Q: What is the target?

A: It is the bacterial enamine deaminase RidA, of the YjgF/YER057c/UK114 family.

Q: These are the target and the 85-residue minibinder we start from.

Target: MAEDKDGNIVGHGDMTAQAHQRFSNIGHTLAAAGARPDQVTKLTIFVADYKREHLAHIEQGRAALFGDHKPTDTLVGVAALSGPEYLLEVDAVAVVDE

Starting binder: GKKLVFIYNRDFVALAIEIDDDYVRLEAFIFGPGEDFAFSVTVKNKNIDKLIDRFEKKLREKVKSEKDFERYYKSYKESFDEIFQ

Predicted complex (target, then binder):
Amino acid sequence: MAEDKDGNIVGHGDMTAQAHQRFSNIGHTLAAAGARPDQVTKLTIFVADYKREHLAHIEQGRAALFGDHKPTDTLVGVAALSGPEYLLEVDAVAVVDE
Amino acid sequence: GKKLVFIYNRDFVALAIEIDDDYVRLEAFIFGPGEDFAFSVTVKNKNIDKLIDRFEKKLREKVKSEKDFERYYKSYKESFDEIFQ
């Protein structure tokens, strides 16, 4: 979800702001689990009412976390997410060797 | 060993799975509003049924709300089904 640590919704109606918050949250969760962004192998991105114009905004958040690292990425347009204020959701899988 | 980390961003959960020759360990992380906690369960000889049973019991101990338990467990069960077939 595009929520800060206190549960507040970030960037109502703002795909770029929500994407940045969403990927930043993934970065913090990876660190808590002992993983790094370059160990992520798969992303699944769910976008409410997906339109092509959303892609550039989503990519800004993605690039902020992953830089040049390119996990296999599946983007799925959906009618809605769990709340009407949420524009995207991102799930991730990482592999840590050791 | 190898560790797989699954992040279910909507449900505020992550699952780390470590598999070795002699054991399987699950480590769960919950990052819900206002509270963070983690726990782990381990079994020897890859007794997956026992592992999942212990995981469910531990999760019930940590999460008192039935609504939150069902939400978190659904996310973890998807990973169990995918990995342990």

Where is the site?

A: The binder's first strand pairs with a target strand, Glu89 to Glu98, beside a target helix that includes Arg22 and Ala33. All structures here are computed, as are the outcomes drawn from them; nothing is measured.

Q: Is the binder mutant Asp11Gly+Phe12Pro expected to enhance or reduce affinity?

A: It is expected to enhance it. In this binder loop, Asp11 has no lasting contact, whereas Gly11 hydrogen-bonds through its backbone to the target's Arg22 and Glu89. Phe12 rests against target Glu3; Pro12 only grazes it, Met1 and Tyr86. Flexible glycine beside rigid proline may reshape the turn, though their contributions cannot be separated. Both are carried forward.

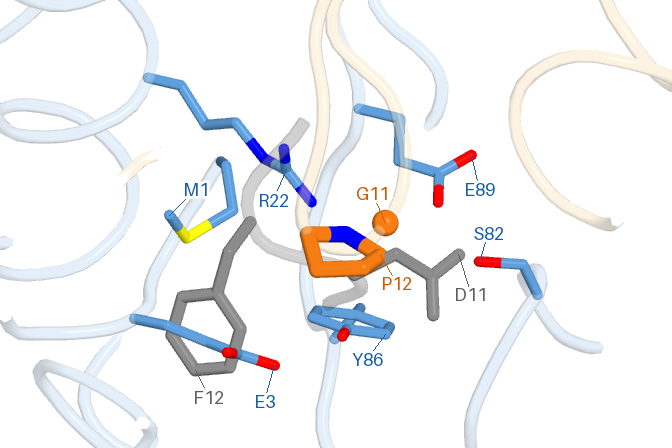
Asp11Gly+Phe12Pro near target Glu3, Arg22 and Glu89, with the old binder overlaid on the new pose, old side chains gray, new ones orange and target residues blue. Throughout, dashed lines are the polar contacts of just the one model drawn; a bond that most other predictions lack is treated as absent in the text.

Q: Does Tyr8Lys+Phe29Leu lose or gain predicted affinity relative to the best design so far?

A: It gains. Tyr8, on the pairing strand, lies against the target's Asp91; Lys8 does too, and adds a salt bridge. On the binder's third strand, Leu29 trades phenylalanine's contacts with target Thr29 and Ala32 for His28. Binder Gly11 gains a backbone hydrogen bond to target Met1, while binder Asn9 leaves target Ile26. The charge pairing plausibly helps but is not isolated. Both replacements stay.

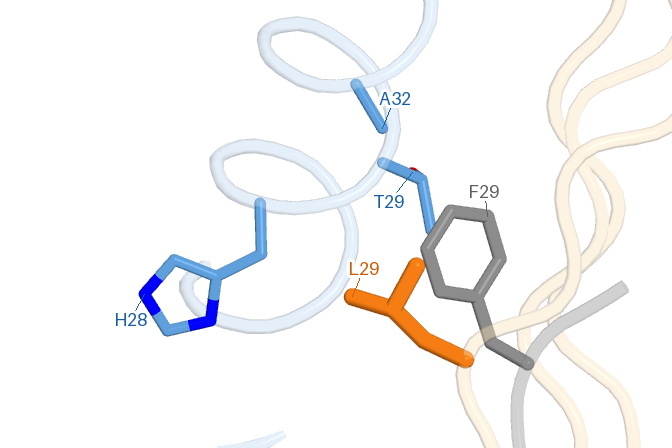
Phe29Leu beside target His28, Thr29 and Ala32.

Q: Would you expect Val5Glu+Arg71Ile to loosen the binder's hold?

A: Yes, the predicted hold is far looser, and the mutant cannot be placed reliably. Val5 normally nestles against the target's Ala33 and pairs with Ala94's backbone, a nonpolar setting probably hostile to glutamate. Isoleucine also cannot make the salt bridge from binder Arg71 to target Glu3. Either could matter, and neither is kept.

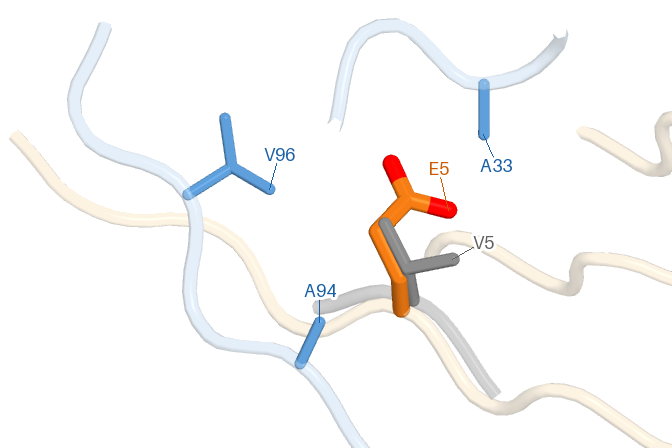
Val5Glu among target Ala33, Ala94 and Val96.

Q: Should Val5Leu+Glu82Lys enhance or reduce affinity?

A: A large reduction is expected. Leu5 keeps valine's contacts and also leans on target Ala94. Glu82, in the binder's second helix, sits near the like-charged target Asp91, but Lys82 finds no stable partner. These contacts leave the loss unexplained, and the pair is dropped.

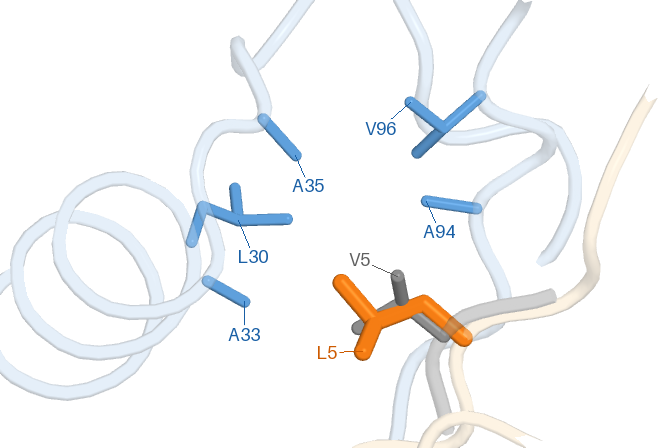
Val5Leu near target Leu30, Ala33, Ala94 and Val96.

Q: Does Arg10Asn+Leu15Tyr lose or gain affinity?

A: It loses predicted affinity and is discarded. Arg10 forms salt bridges with the target's Glu89 and Asp91, while neutral Asn10 merely brushes Met1 and Ser82. Position 15, on the binder's second strand, skims target Thr29 either way. The missing charge is the likelier cause, though tyrosine may contribute.

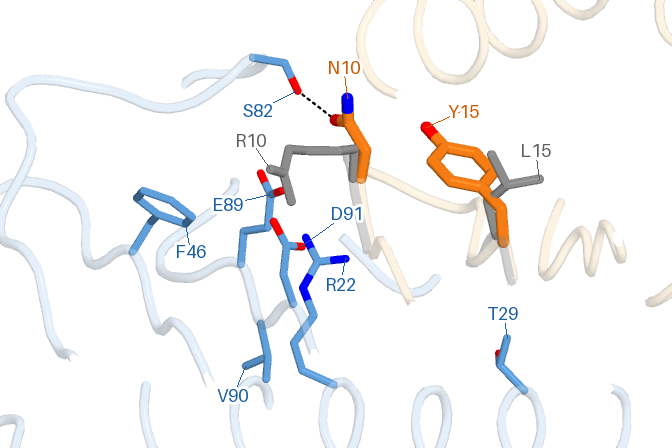
Arg10Asn+Leu15Tyr with target Thr29, Ser82, Glu89 and Asp91.

Q: Would Lys2Val loosen the hold?

A: No, the predicted hold is about the same. Lys2's salt bridge to target Asp97 gives way to faint contacts with Val95, Val96 and Asp97. That bridge, at the end of the strand, seems dispensable, but without a gain Lys2 stays.

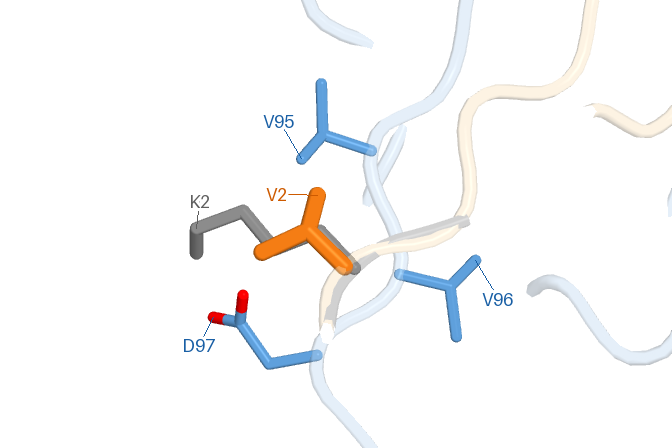
Lys2Val beside target Val95, Val96 and Asp97.

Q: Is Glu27Met+Leu29Ala expected to enhance affinity or reduce it?

A: To reduce it sharply, so it is not kept. Both positions face the target helix from the binder's third strand. Glu27 meets target Ala32 and Ala33, Met27 only Ala33, and short Ala29 loses leucine's contact with His28. Binder Leu4 gains target Val95, while binder Ile7 loses target Ala92. Thinner coverage of the helix may contribute.

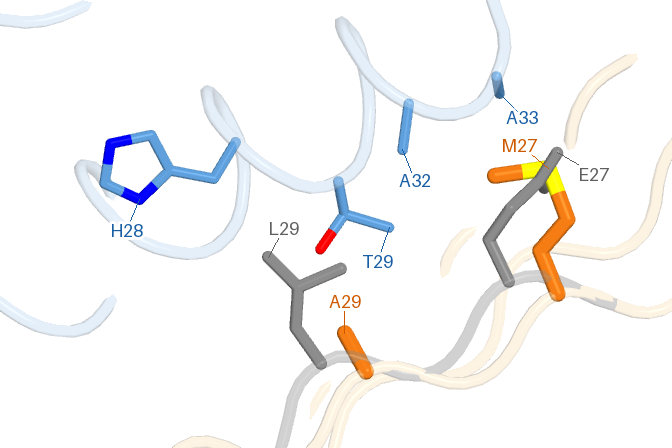
Glu27Met+Leu29Ala facing target His28, Thr29, Ala32 and Ala33.

Q: Does Glu27Met+Glu82Leu lose or gain affinity?

A: It loses heavily in the prediction. Met27 preserves contact with target Ala32 and Ala33, binder Leu29 gains Ala32, and Leu82 removes the like charge near target Asp91 without finding a partner. None of this accounts for the drop. Methionine is shared with the previous mutant but never appears alone. Both glutamates stay.

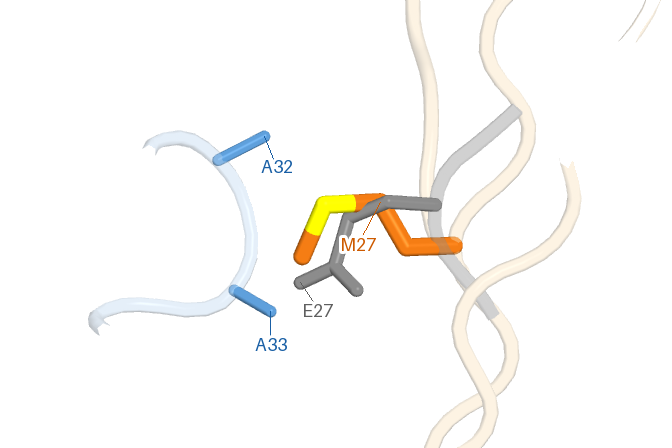
Glu27Met next to target Ala32 and Ala33.

Q: Would you expect Phe31Tyr to loosen the hold?

A: No, the modelled hold is essentially unchanged. Phe31, in a binder loop, lies against target Met1, Ala2 and Asn25. Tyrosine keeps Asn25 and hydrogen-bonds to it but gives up the others, perhaps an even trade. Phe31 remains.

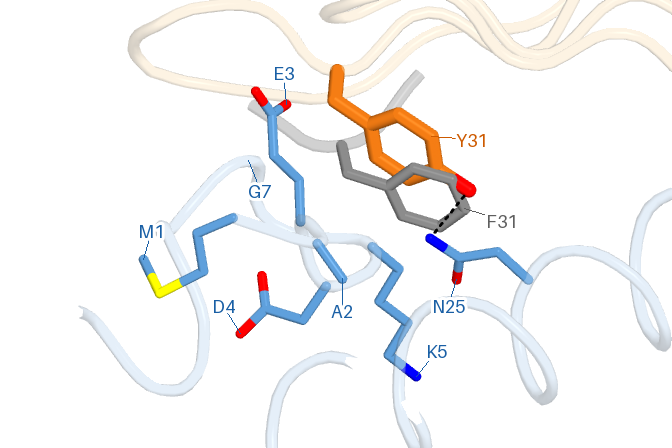
Phe31Tyr near target Met1, Ala2 and Asn25.

Q: Should Leu15Val+Glu18Phe enhance or reduce affinity?

A: It is expected to reduce it greatly. On the binder's second strand, Val15 still grazes target Thr29, and Phe18 meets target Ala33 as glutamate does. However, binder Lys3 loses its hydrogen bond to Ala33's backbone, binder Val5 leaves Ala33, and binder Glu27 leaves target Ala32. The ring may crowd the helix end. Neither replacement is kept.

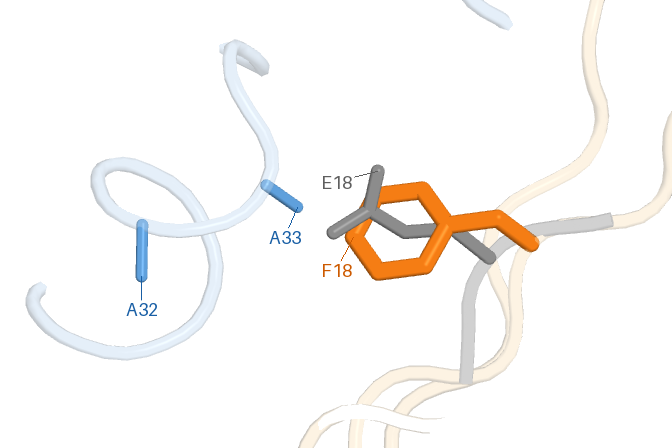
Glu18Phe by target Ala32 and Ala33.

Q: Does Lys3Ala+Leu4Ile lose or gain affinity?

A: It is predicted to lose, and is set aside. Lys3 hydrogen-bonds to target Ala33's backbone, lies along Val96 and Glu98, and forms a salt bridge with Glu98; Ala3 retains only the backbone pairing with Val96. Position 4 touches the target strand lightly either way. Binder Val5 and Lys8 also lose packing against target Ala33 and Asp91, respectively. Either replacement could be responsible.

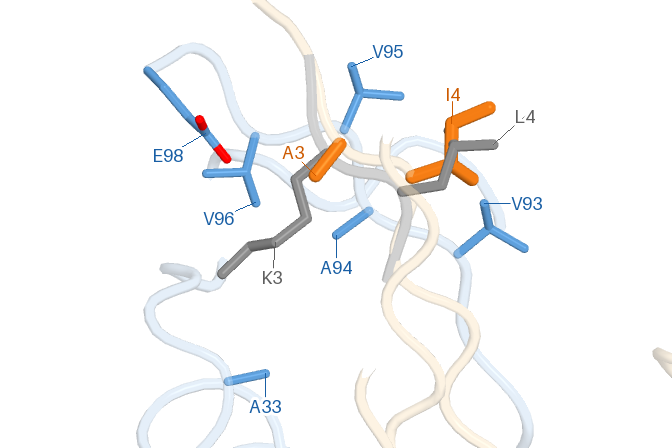
Lys3Ala+Leu4Ile along target Ala33, Ala94, Val96 and Glu98.

Q: Would Glu18Phe alone loosen the hold?

A: Yes, the computed hold loosens, so Glu18 stays. The ring only skims target Ala33 and Glu98, binder Lys3 and Val5 again lose Ala33, and Lys3 stops packing against target Val96. This fits the idea of crowding. The earlier pair fares worse still, suggesting that Leu15Val adds to the cost there.

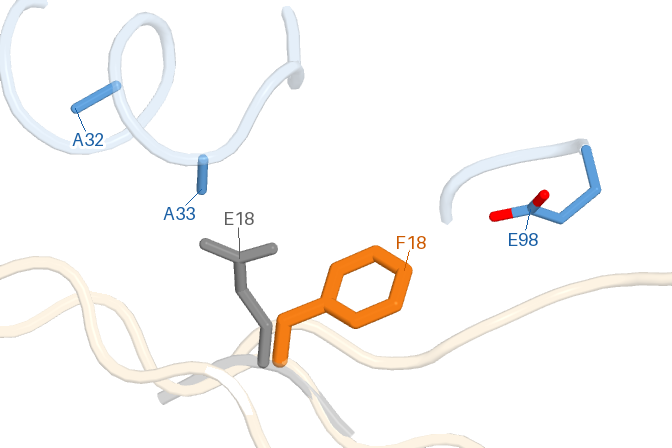
Glu18Phe with target Ala32, Ala33 and Glu98.

Q: Is Asn9Gln expected to enhance or reduce affinity?

A: It is expected to enhance it. Asn9 hydrogen-bonds to target Arg22. Gln9 hydrogen-bonds to the backbones of target Arg22 and Val90, fits against both and Ile26, and pairs its own backbone with Val90. One extra methylene apparently lets the amide link the target's helix and strand. Although binder Ile7 loses packing against target Ala92, this becomes the best design so far.

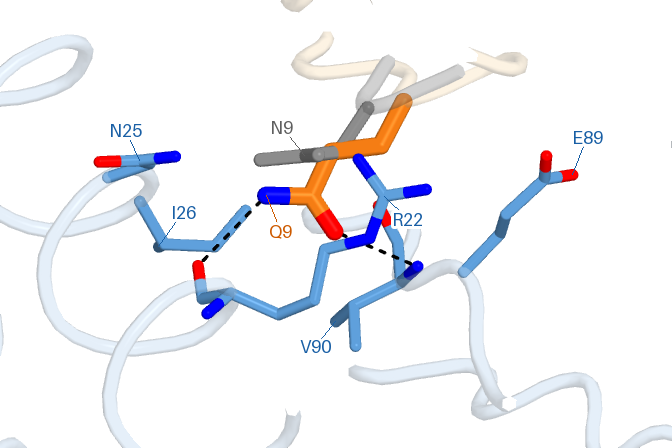
Asn9Gln among target Arg22, Ile26 and Val90.

Q: Does Glu27Val lose or gain predicted affinity against that design?

A: Neither. Valine rests on target Ala32 just as glutamate does, so the charge seems unnecessary for this contact. Glu27 is retained.

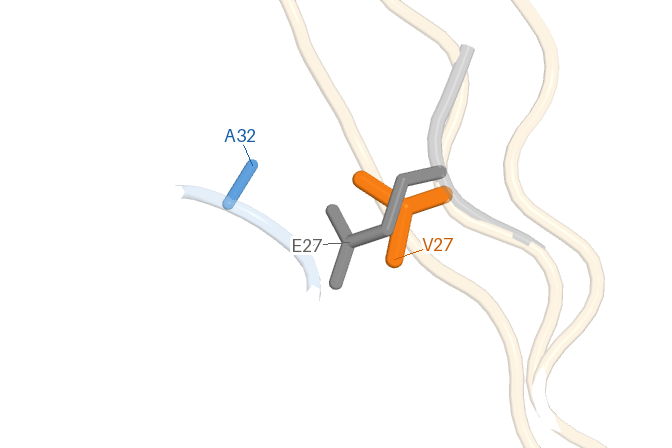
Glu27Val against target Ala32.

Q: Would you expect Val5Tyr+Leu29Asn to loosen the hold?

A: Yes, by a large predicted margin. Tyr5 keeps valine's contacts, reaches target Val96 and hydrogen-bonds to Ala33's backbone, while binder Lys3 loses that bond and its Val96 packing. Asn29 settles on target Thr29, which leucine only grazes. Binder Ile7 regains target Ala92, and binder Gln9 gains hydrogen bonds to target Asn25 and Asp91 but leaves Ile26. Tyrosine may be too bulky, though asparagine could share the blame. Both are dropped.

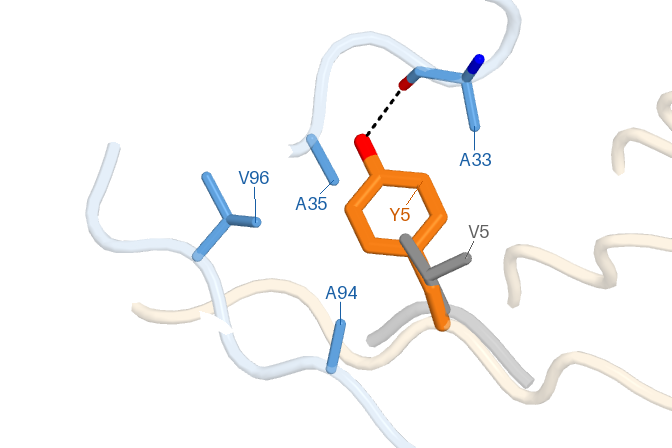
Val5Tyr near target Ala33, Ala94 and Val96.

Q: Should Lys2His+Leu15His enhance or reduce affinity?

A: A reduction is expected, so neither is kept. His2 exchanges the salt bridge to target Asp97 for contact with Val95, and His15 still brushes target Thr29. Binder Val5 and Ile7 even gain packing against target Ala94 and Ala92. Since valine is tolerated at position 2, suspicion leans toward His15, though its contacts do not show why.

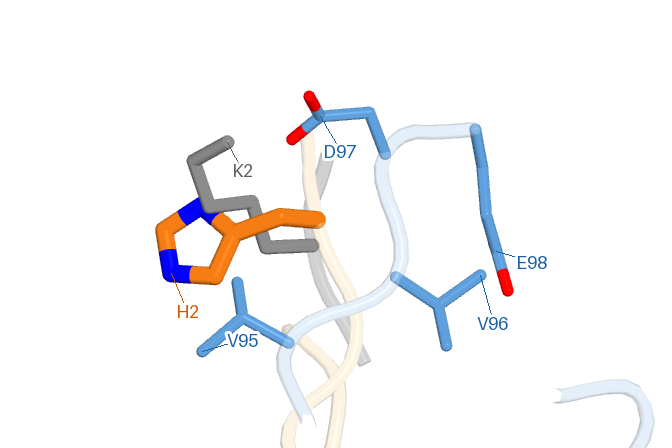
Lys2His beside target Val95 and Asp97.

Q: Does Lys3Ala+Glu27Val lose or gain affinity?

A: Neither, by prediction, and it is not adopted. Ala3 again keeps only backbone pairing with target Val96, and binder Val5 and Glu18 lose target Ala33, while Val27 adds Ala33 to its Ala32 contact. Lysine's side chain thus looks expendable here. That points toward Leu4Ile in the earlier loss, although the backgrounds differ.

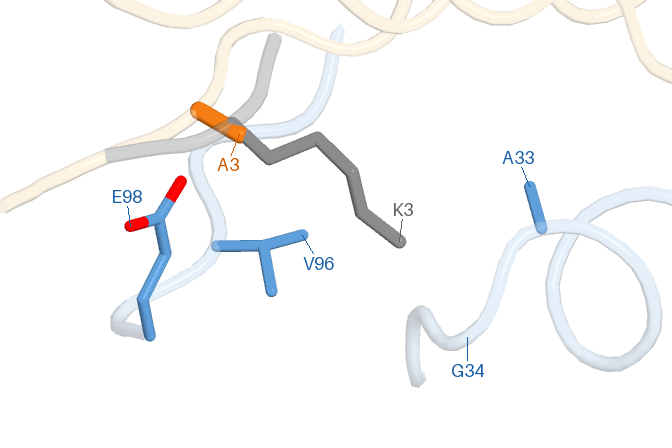
Lys3Ala near target Ala33, Val96 and Glu98.

Q: Would Leu4Asn+Glu82Asp loosen the hold?

A: Yes, the predicted hold is much looser. Asn4 grazes target Ala94 and Val95 as leucine does, and shorter Asp82 no longer approaches target Asp91. The contacts offer no explanation; an effect on the binder's own fold is possible. Neither replacement stays.

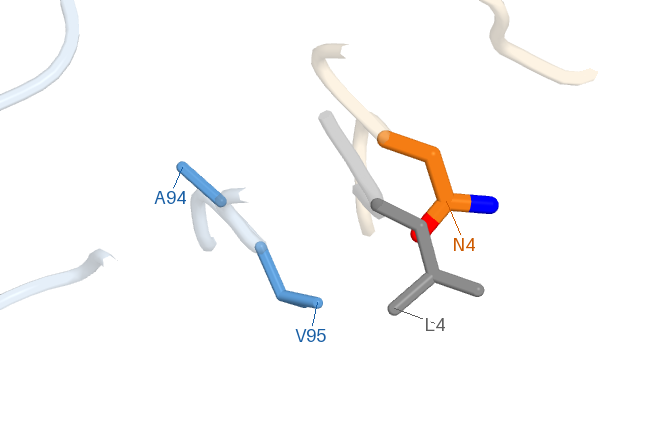
Leu4Asn beside target Ala94 and Val95.

Q: Which design is best overall?

A: The one carrying Tyr8Lys+Asn9Gln+Asp11Gly+Phe12Pro+Phe29Leu. Its predicted binding is far better than the start's, and its interface is modelled with confidence.

Final binder: GKKLVFIKQRGPVALAIEIDDDYVRLEALIFGPGEDFAFSVTVKNKNIDKLIDRFEKKLREKVKSEKDFERYYKSYKESFDEIFQ

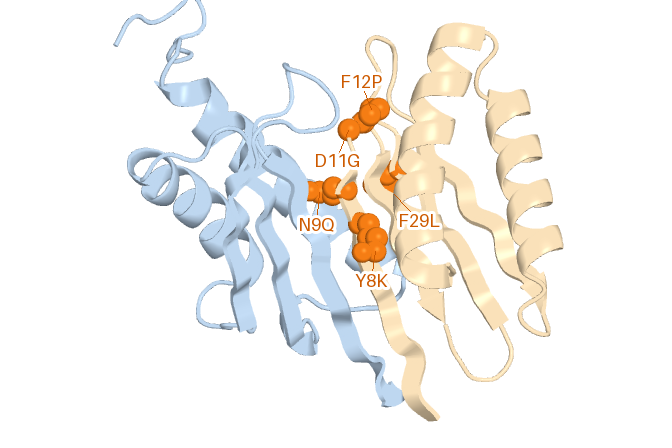
The whole final complex, with the target pale blue, the binder pale orange and side chains that differ from the start as orange spheres.

Q: What does this target want from a binder?

A: The predictions favor a strand whose backbone pairs with target Val90, Ala92, Ala94, Val96 and Glu98. Along it, compact Val5 meets target Ala33, Phe6 covers target Val93, and hydrophobic Ile7 fits against target Ile26, Thr29 and Leu30. They favor positive charges at binder positions 8 and 10, facing target Asp91, followed by a glycine-proline loop whose backbone reaches target Arg22 and Glu89. The clearest single gain is glutamine at binder position 9, linking target Arg22 and Val90.

Binder positions 2, 3, 27 and 31 each tolerate some change without a predicted gain. The predictions discourage phenylalanine at 18, and probably charge or extra bulk at 5. Mutants changing Leu4, Leu15 or Glu82, or carrying Met27, all fare worse, though always with a second replacement present. Those are best left as they are, even where a contact looks faint or a nearby like charge looks unfavorable.